# Nanobody mutations against heat shock protein HslJ

The target is heat shock protein HslJ from Taibaiella, possibly a single domain of it.

Target sequence: MRYLLVLSLFALASCSATRQTGKSADTAAKASLKGTVWTLSRIPGTEMEKTRKPVTILLSDTSARYGGYGGCNGYGGDYVLNGDSLKLGEVLATMMACKPGSHTENNFFKALRETNMYQISGDKLLLKNGNTTLAELTRSKKD

Starting nanobody, numbered sequentially along its chain: DVQLVESGGGLVQPGGSLRLSCAASESLDNLILVAWYRQGPGEQRELVAVIFLIGVTNYADSVKGRFTISRDNAKNMVYLLMSNLRPEDTAVYYCNRNRKGPWGQGTQVTVSS

Here is the predicted structure of the unmutated complex.
């Protein structure tokens, strides 16, 4: 009586599921280098004294600038990023005297100056010179 | 050349408050830091407060707890909020992007009863 059309829905536009990348599901958990505040966890071969605030670095995602708190002074500089290659230029800091016997800020600024590579694994950032880890940082949770 | 222009100084009684402004001629994201300095009569210019690109701040011990530096990126402004002012805070205040000039005209703050 009525010929109601059977609409074959060809919903399949070709495809989406295009990218079966070799990267596994872990990619979604990985922090981005830029735009993330990183808190210093360790400088290999040194002991870190307690600081008034966490020692931090942020690489701006809107300019080629970085900065943070070095343990005693605020600091900043310019960066160059190309793939896994990272150069953190001259470290410009305020000139307030640190407590006698403190060394974390100087050790951290040395690590920044010597950095030429980085590696991120989950919430951890490694600042490196070649295969040598200079500093280990953890993603800061902004509470 | 980045231009930094100070304003907001004036005469205030001890214990009073005042907000200084530093207007930048270009985006603050182009500056690693902006700092306030002051110079009293016959004194050398001294650092008062600094704010870095990502909002990290440092203060001279003489103003800690009384002064607050802040920035407004949308307006390209850096502010120094001065509270509980004392006669020894009397000075010409300057903002600058490093410790060396060029220096602006500054803005006079006078704390007097």
């Amino acid at each position: 009586m009525r010929y109601l059309l059977v609409l074959s829905l060809f919903a399949l536009a070709s495809c989406s599921a295009t990218r079966q990348t070799g990267k596994s599901a872990d990619t979604a958990a990985k922090a981005s280098l830029k735009g993330t505040v990183w808190t210093l966890s360790r400088i290999p071969g040194t002991e870190m004294e307690k600081t008034r605030k966490p020692v931090t670095i942020l690489l701006s995602d809107t300019s080629a600038r970085y900065g943070g708190y070095g343990g005693c002074n605020g600091y900043g500089g310019d960066y160059v990023l190309n793939g896994d290659s990272l150069k953190l230029g001259e470290v410009l800091a305020t000139m307030m005297a640190c407590k006698p016997g403190s060394h974390t800020e100087n050790n951290f600024f040395k690590a920044l100056r010597e950095t030429n590579m980085y590696q991120i694994s989950g919430d951890k950032l490694l600042l490196k010179n070649g295969n040598t880890t200079l500093a280990e940082l953890t993603r800061s949770k902004k509470d | 050349d980045v231009q930094l222009v100070e304003s907001g100084g004036g005469l205030v009684q001890p214990g009073g408050s005042l907000r200084l402004s530093c207007a930048a001629s270009e985006s603050l994201d182009n500056l690693i830091l902006v700092a306030w300095y002051r110079q009293g009569p016959g004194e050398q210019r001294e650092l008062v407060a600094v704010i870095f690109l990502i909002g990290v701040t440092n203060y001279a011990d003489s103003v800690k707890g009384r002064f607050t530096i802040s920035r407004d990126n949308a307006k390209n402004m850096v502010y120094l909020l001065m509270s509980n002012l004392r006669p020894e805070d009397t000075a010409v205040y300057y903002c600058n992007r490093n410790r060396k000039g060029p220096w602006g005209q500054g803005t006079q703050v006078t704390v007097s009863s």

Every structure and binding effect described here is predicted by computation, not measured.

## Round 1: leucine 33 to isoleucine

Q: The binder's Leu33, in CDR1, rests against the target's Leu92. What happens with isoleucine there?

A: The mutation is expected to hurt, so the starting design remains the incumbent. The model cannot place the mutant on the target with confidence, leaving no contacts to explain the result.

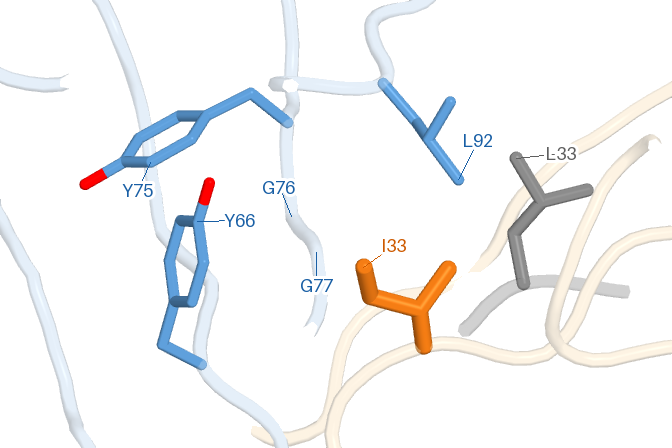
Leucine 33 to isoleucine, with the old side chain gray, the new one orange, and target residues including Tyr75 and Leu92 blue. Here and below, any dashes link polar atoms that lie close in one sampled model; the text counts only contacts that most of the models share.

## Round 2: leucine 53 to phenylalanine, isoleucine 54 to valine

Q: In CDR2, Leu53 touches the target's Arg65, and Ile54 its Leu58 and Gly67. How do phenylalanine at 53 and valine at 54 fare together?

A: The pair is expected to help greatly and becomes the incumbent. Phe53 spreads over the target's Ser60, Arg65, Tyr66 and Gly67, while Val54 keeps the old contacts and adds Gly68. Elsewhere, the binder's Lys64 no longer sits near the target's similarly charged Arg52. A flat ring beside a shorter neighbor may fit this strand more closely, but the credit cannot be divided.

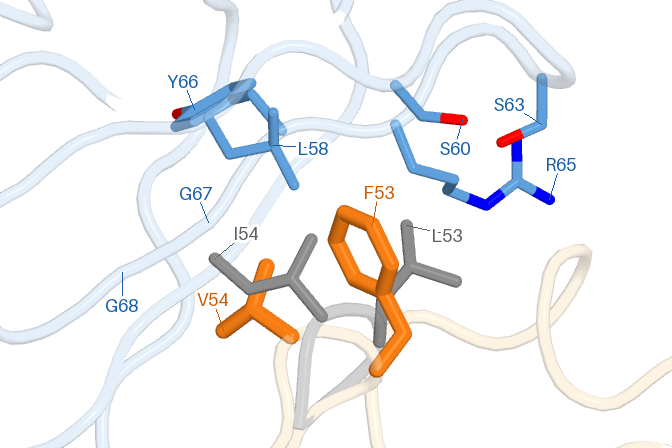
Leucine 53 to phenylalanine and isoleucine 54 to valine, with the target's Leu58, Ser60 and Arg65 to Gly68.

## Round 3: phenylalanine 52 to alanine, asparagine 58 to serine

Q: In CDR2, Phe52 lies on the target's Gly74, Tyr75 and Thr94. The binder's Asn58 hydrogen-bonds to the target's Gly74 backbone and Thr94, and touches Met96. What if they become alanine and serine, respectively?

A: By the model, this design is far less likely to bind, and it is dropped. Ala52 only grazes Tyr75, while Ser58 keeps Met96 and bonds to the target's Cys72 backbone instead. Neither covers Thr94, so lost packing is a plausible cause, though either mutation could be responsible.

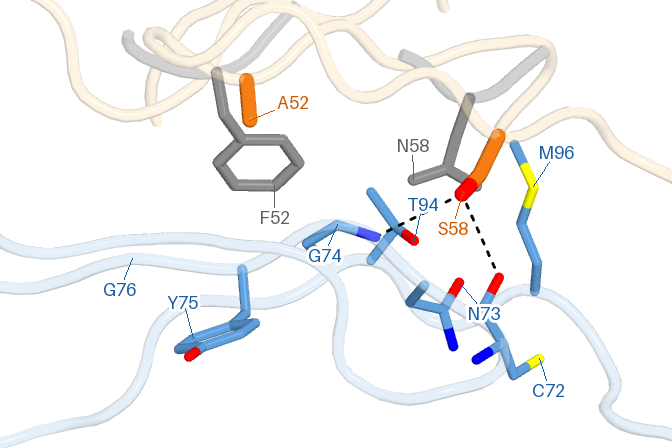
Phenylalanine 52 to alanine and asparagine 58 to serine, with the target's Cys72 to Gly76, Thr94 and Met96.

## Round 4: phenylalanine 53 to methionine

Q: The binder's Phe53 covers the target's Ser60 and Arg65 to Gly67. How does methionine compare?

A: It is expected to hurt, and Phe53 stays. Met53 holds on to Arg65 and Tyr66 but misses Ser60 and Gly67. A narrow, flexible chain probably covers this patch less well than a ring.

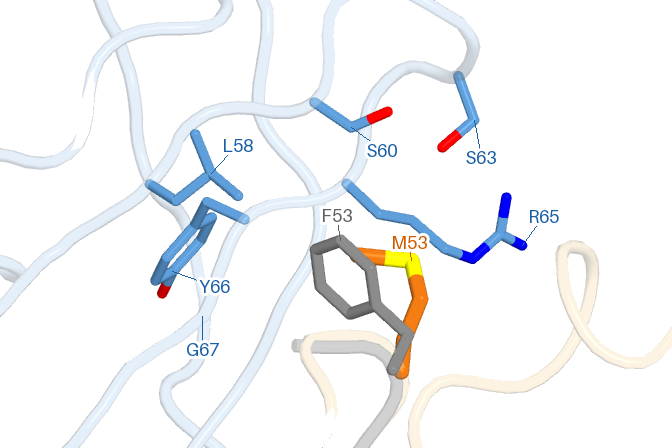
Phenylalanine 53 to methionine, with the target's Ser60, Arg65, Tyr66 and Gly67.

## Round 5: valine 56 to proline

Q: Val56, in CDR2, contacts the target's Tyr69 and Gly74. What does proline do here?

A: The model makes binding less likely, so valine is kept. Pro56 touches only the target's Gly68, and the binder's Phe52, Phe53 and Val54 all shift their contacts. Proline's constrained backbone may reshape the loop.

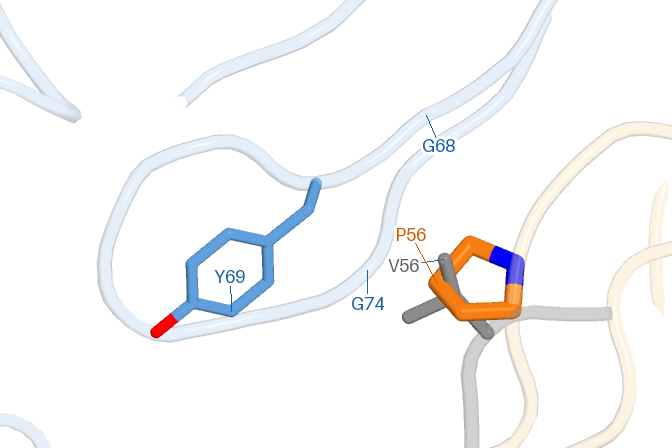
Valine 56 to proline, with the target's Gly68, Tyr69 and Gly74.

## Round 6: isoleucine 32 to arginine, asparagine 58 to aspartate

Q: Ile32, in CDR1, meets the target's Arg65, Gly76, Gly77 and Leu92, and the binder's Asn58 bonds to Gly74 and Thr94. What follows from arginine at 32 and aspartate at 58?

A: Together they are expected to hurt badly, and both are discarded. No reliable bound arrangement emerges. Arg32 might be repelled by the target's Arg65, and aspartate lacks asparagine's side-chain hydrogen-bond donor, but these are untested guesses.

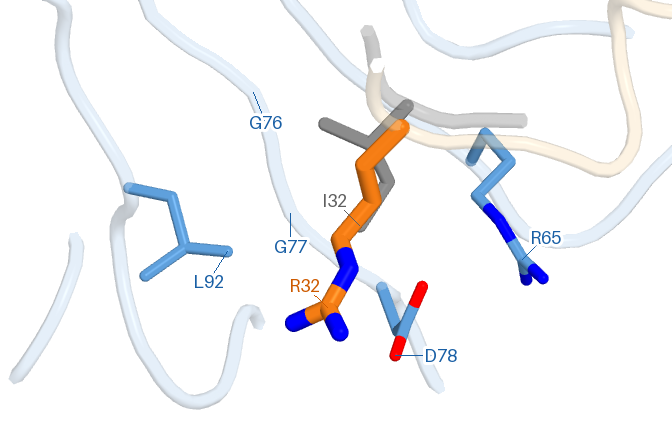
Isoleucine 32 to arginine, with the target's Arg65, Gly76 to Asp78 and Leu92.

## Round 7: arginine 99 to phenylalanine

Q: Arg99, in CDR3, just brushes the target's Ala93. What is the effect of phenylalanine?

A: This mutation is expected to help, and it joins the incumbent. Phe99 settles against the target's Leu92, Ala93 and Thr94. That largely nonpolar stretch of loop presumably suits a hydrophobic ring better than a charged side chain.

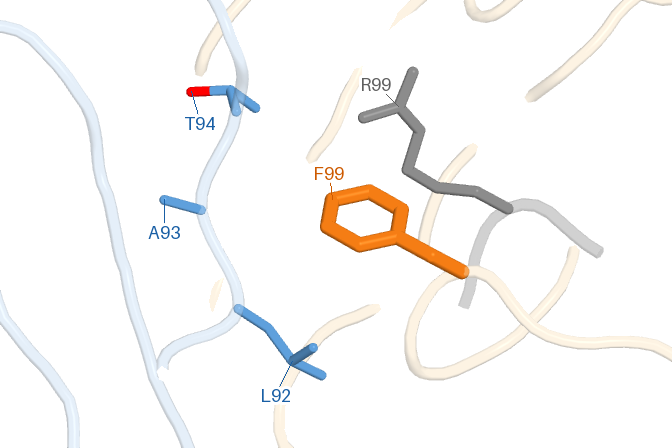
Arginine 99 to phenylalanine, with the target's Leu92, Ala93 and Thr94.

## Round 8: asparagine 58 to threonine

Q: The binder's Asn58 hydrogen-bonds to the target's Gly74 and Thr94 and lies against Thr94 and Met96. What changes with threonine?

A: It is expected to make little difference, and the incumbent stands. Thr58 gives up the hydrogen bonds but still presses on Thr94 and Met96. This suggests that packing matters more here than those bonds.

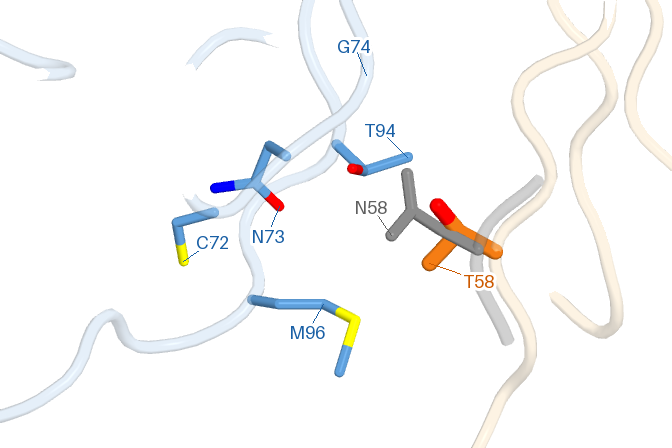
Asparagine 58 to threonine, with the target's Gly74, Thr94 and Met96.

## Round 9: phenylalanine 52 to leucine, phenylalanine 99 to asparagine

Q: The binder's Phe52 touches the target's Gly74, Tyr75, Ala93 and Thr94, and Phe99 covers Leu92 to Thr94. What comes of leucine at 52 with asparagine at 99?

A: Binding becomes much less likely, by the model, so both rings stay. Leu52 retains its contacts except Ala93, Asn99 scarcely reaches Leu92, and the binder's Asn58 loses its hydrogen bonds. The contacts point more toward position 99, but this round cannot separate the two.

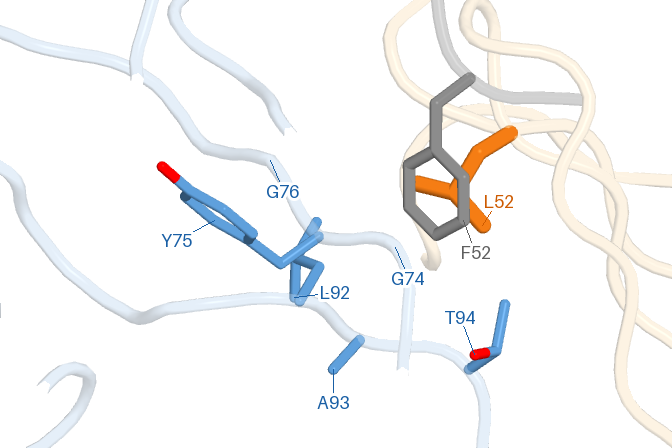
Phenylalanine 52 to leucine, with the target's Gly74 to Gly76 and Leu92 to Thr94.

## Round 10: asparagine 58 to tyrosine, phenylalanine 99 to serine

Q: The binder's Asn58 engages the target's Gly74, Thr94 and Met96, while Phe99 sits on Leu92 to Thr94. How does the design do with tyrosine at 58 and serine at 99?

A: The combination is expected to hurt and is set aside. Tyr58 keeps only Thr94, and Ser99 makes no lasting contact. The binder's Arg97 also comes near the target's Arg65, pairing positive charges. Any of these changes could contribute.

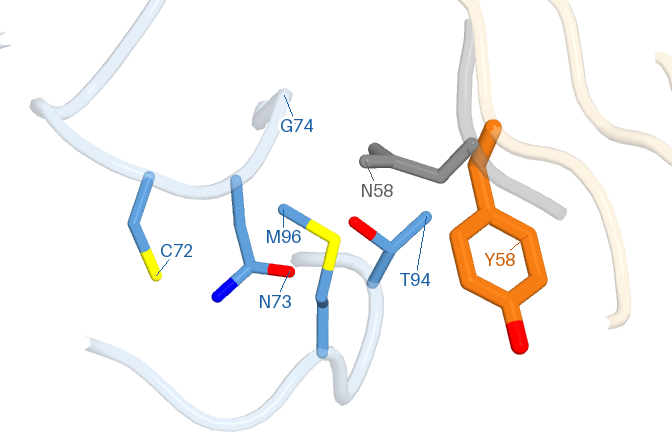
Asparagine 58 to tyrosine, with the target's Cys72 to Gly74, Thr94 and Met96.

## Round 11: phenylalanine 52 to serine

Q: The binder's Phe52 spans the target's Gly74, Tyr75, Ala93 and Thr94. What if it alone becomes serine?

A: The mutant is far less likely to bind, by the model, and is not kept. Ser52 makes only glancing contact with Tyr75. The binder's Asn58 also loses its bond to Gly74, and Phe99 lets go of Leu92. The ring seems both to fill the space between strand and loop and to steady its neighbors.

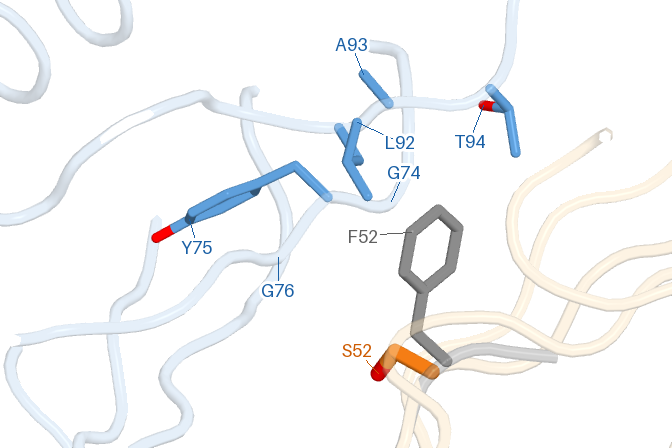
Phenylalanine 52 to serine, with the target's Gly74 to Gly76 and Leu92 to Thr94.

## Round 12: asparagine 58 to methionine

Q: The binder's Asn58 combines hydrogen bonds to the target's Gly74 and Thr94 with packing against Thr94 and Met96. How does methionine fare?

A: By the model, the mutant is more likely to bind, and it takes over as incumbent. Met58 forms neither bond, but keeps Thr94 and Met96 and reaches the target's Asn73. Threonine already suggested that the bonds are dispensable, and methionine's longer nonpolar chain probably adds useful packing.

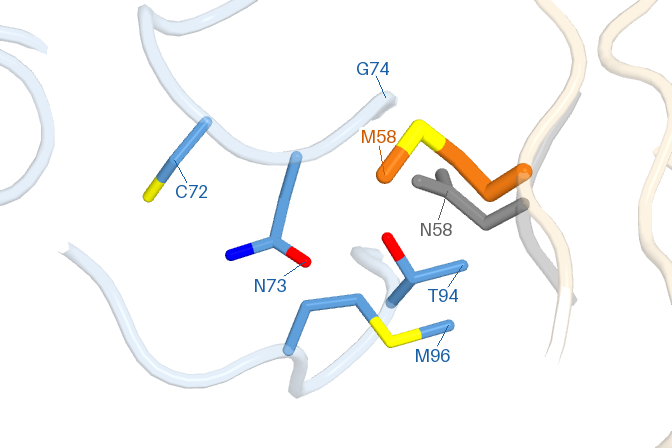
Asparagine 58 to methionine, with the target's Asn73, Gly74, Thr94 and Met96.

## Round 13: isoleucine 32 to leucine

Q: The binder's Ile32 now rests on the target's Gly76, Gly77 and Leu92. What does its isomer leucine do?

A: Leucine is expected to hurt, so Ile32 remains. Leu32 keeps those contacts and adds the target's Arg65, so the contacts do not explain the result. Isoleucine's branch near the backbone may simply fit better.

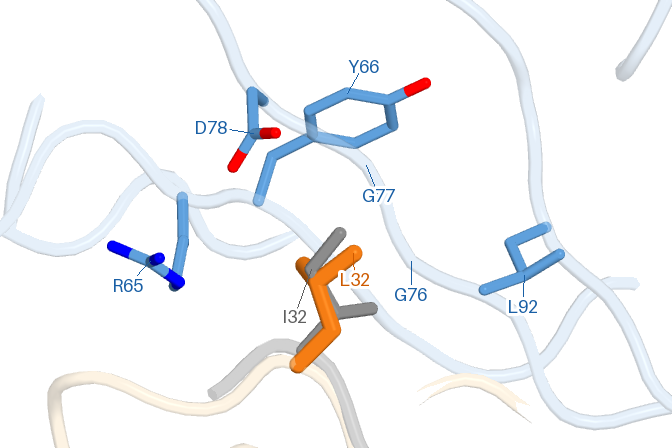
Isoleucine 32 to leucine, with the target's Arg65, Gly76, Gly77 and Leu92.

## Round 14: phenylalanine 52 to tyrosine, valine 56 to methionine

Q: The binder's Phe52 lies against the target's Gly74, Tyr75 and Thr94, while Val56 now only skims Gly68, Tyr69 and Gly74. What about tyrosine at 52 and methionine at 56?

A: The model rates this pair less likely to bind, and the incumbent holds. Tyr52 gains hydrogen bonds to Gly74 and Thr94 but stops packing against Thr94, while Met56 leans on Tyr69 and Gly74. Burying a hydroxyl may cost more than its bonds repay, though Met56 could equally be the cause.

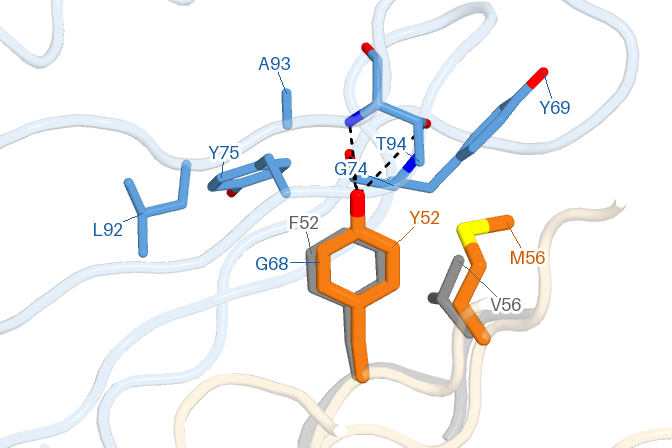
Phenylalanine 52 to tyrosine and valine 56 to methionine, with the target's Tyr69, Gly74, Tyr75 and Thr94.

## Round 15: phenylalanine 99 to asparagine

Q: The binder's Phe99 covers the target's Leu92 to Thr94. What does asparagine do as a single mutation?

A: It is expected to hurt a great deal, and phenylalanine is retained. Asn99 has no stable contact with the target, probably because it is too short and polar for this patch. The mutation could therefore explain much of round 9, leaving the effect of Leu52 unknown.

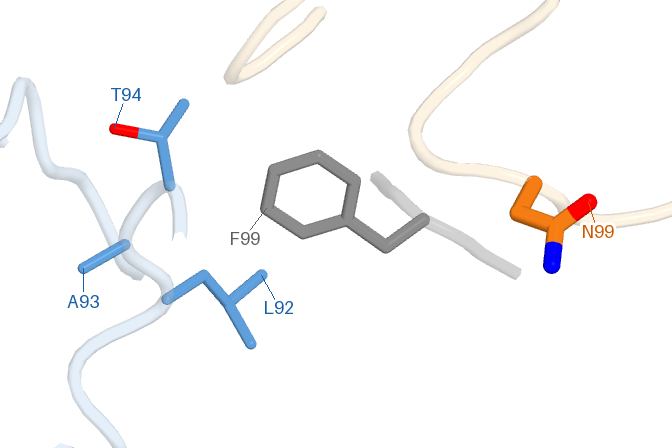
Phenylalanine 99 to asparagine, with the target's Leu92, Ala93 and Thr94.

## Round 16: isoleucine 32 to phenylalanine

Q: The binder's Ile32 sits on the target's Gly76, Gly77 and Leu92. How does phenylalanine perform there?

A: By the model, it is much less likely to bind, and the incumbent is unchanged. Phe32 keeps Gly77 and Leu92, leaves Gly76, and meets the target's Arg65 and Asp78. The ring may be too large to sit where isoleucine does, pushing it toward charged neighbors. Together with leucine's result, this suggests that shape matters as well as hydrophobicity.

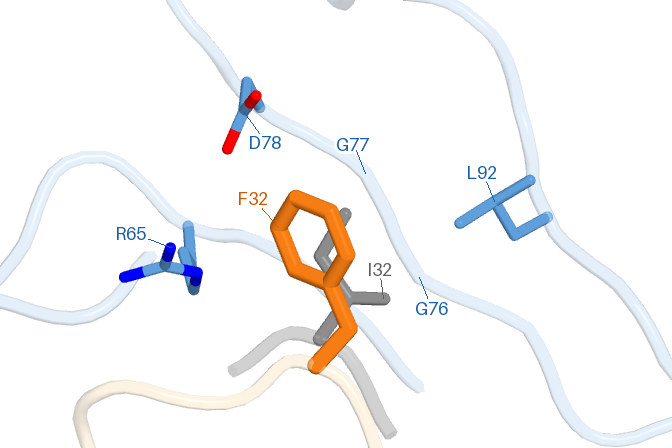
Isoleucine 32 to phenylalanine, with the target's Arg65, Gly76 to Asp78 and Leu92.

## The resulting design

The best design is the incumbent from round 12, carrying leucine 53 to phenylalanine, isoleucine 54 to valine, asparagine 58 to methionine and arginine 99 to phenylalanine. By the model, it is far more likely to bind than the starting nanobody, and its interface is predicted with confidence.

Final sequence: DVQLVESGGGLVQPGGSLRLSCAASESLDNLILVAWYRQGPGEQRELVAVIFFVGVTMYADSVKGRFTISRDNAKNMVYLLMSNLRPEDTAVYYCNRNFKGPWGQGTQVTVSS

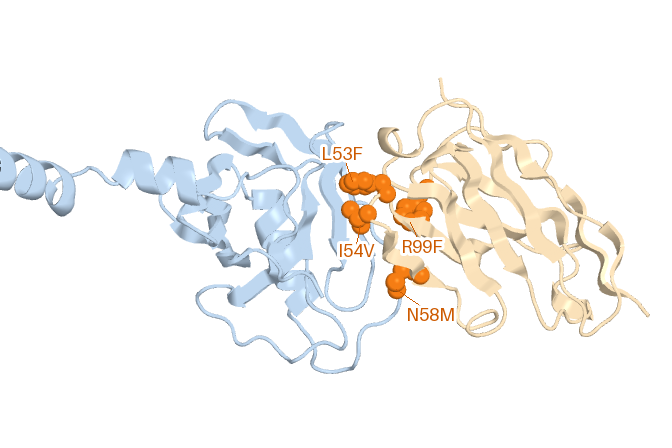
The whole final complex, with the target pale blue, the binder pale orange and the side chains that differ from the start as orange spheres.

## What this target wants from a binder

The predictions favor close, mostly nonpolar packing on the target's glycine-rich strands and its loop from Leu92 to Met96. Phenylalanine is preferred at three binder positions: 52 over the target's Gly74, Tyr75 and Thr94, 53 over Ser60, Arg65 and Tyr66, and 99 over Leu92 to Thr94. At 58, methionine's reach across Asn73, Thr94 and Met96 is favored over asparagine's hydrogen bonds. Position 32 does best with isoleucine against Gly76, Gly77 and Leu92. Valine at 54 meets the target's Leu58, Gly67 and Gly68, though it is only tested alongside Phe53.

The predictions argue against small polar side chains at 52 or 99, methionine at 53, proline at 56, isoleucine at 33, and leucine or phenylalanine at 32. The charged pair at 32 and 58 is also disfavored. Extra contacts or hydrogen bonds alone do not guarantee better predicted binding, and the fit of each side chain appears to matter more.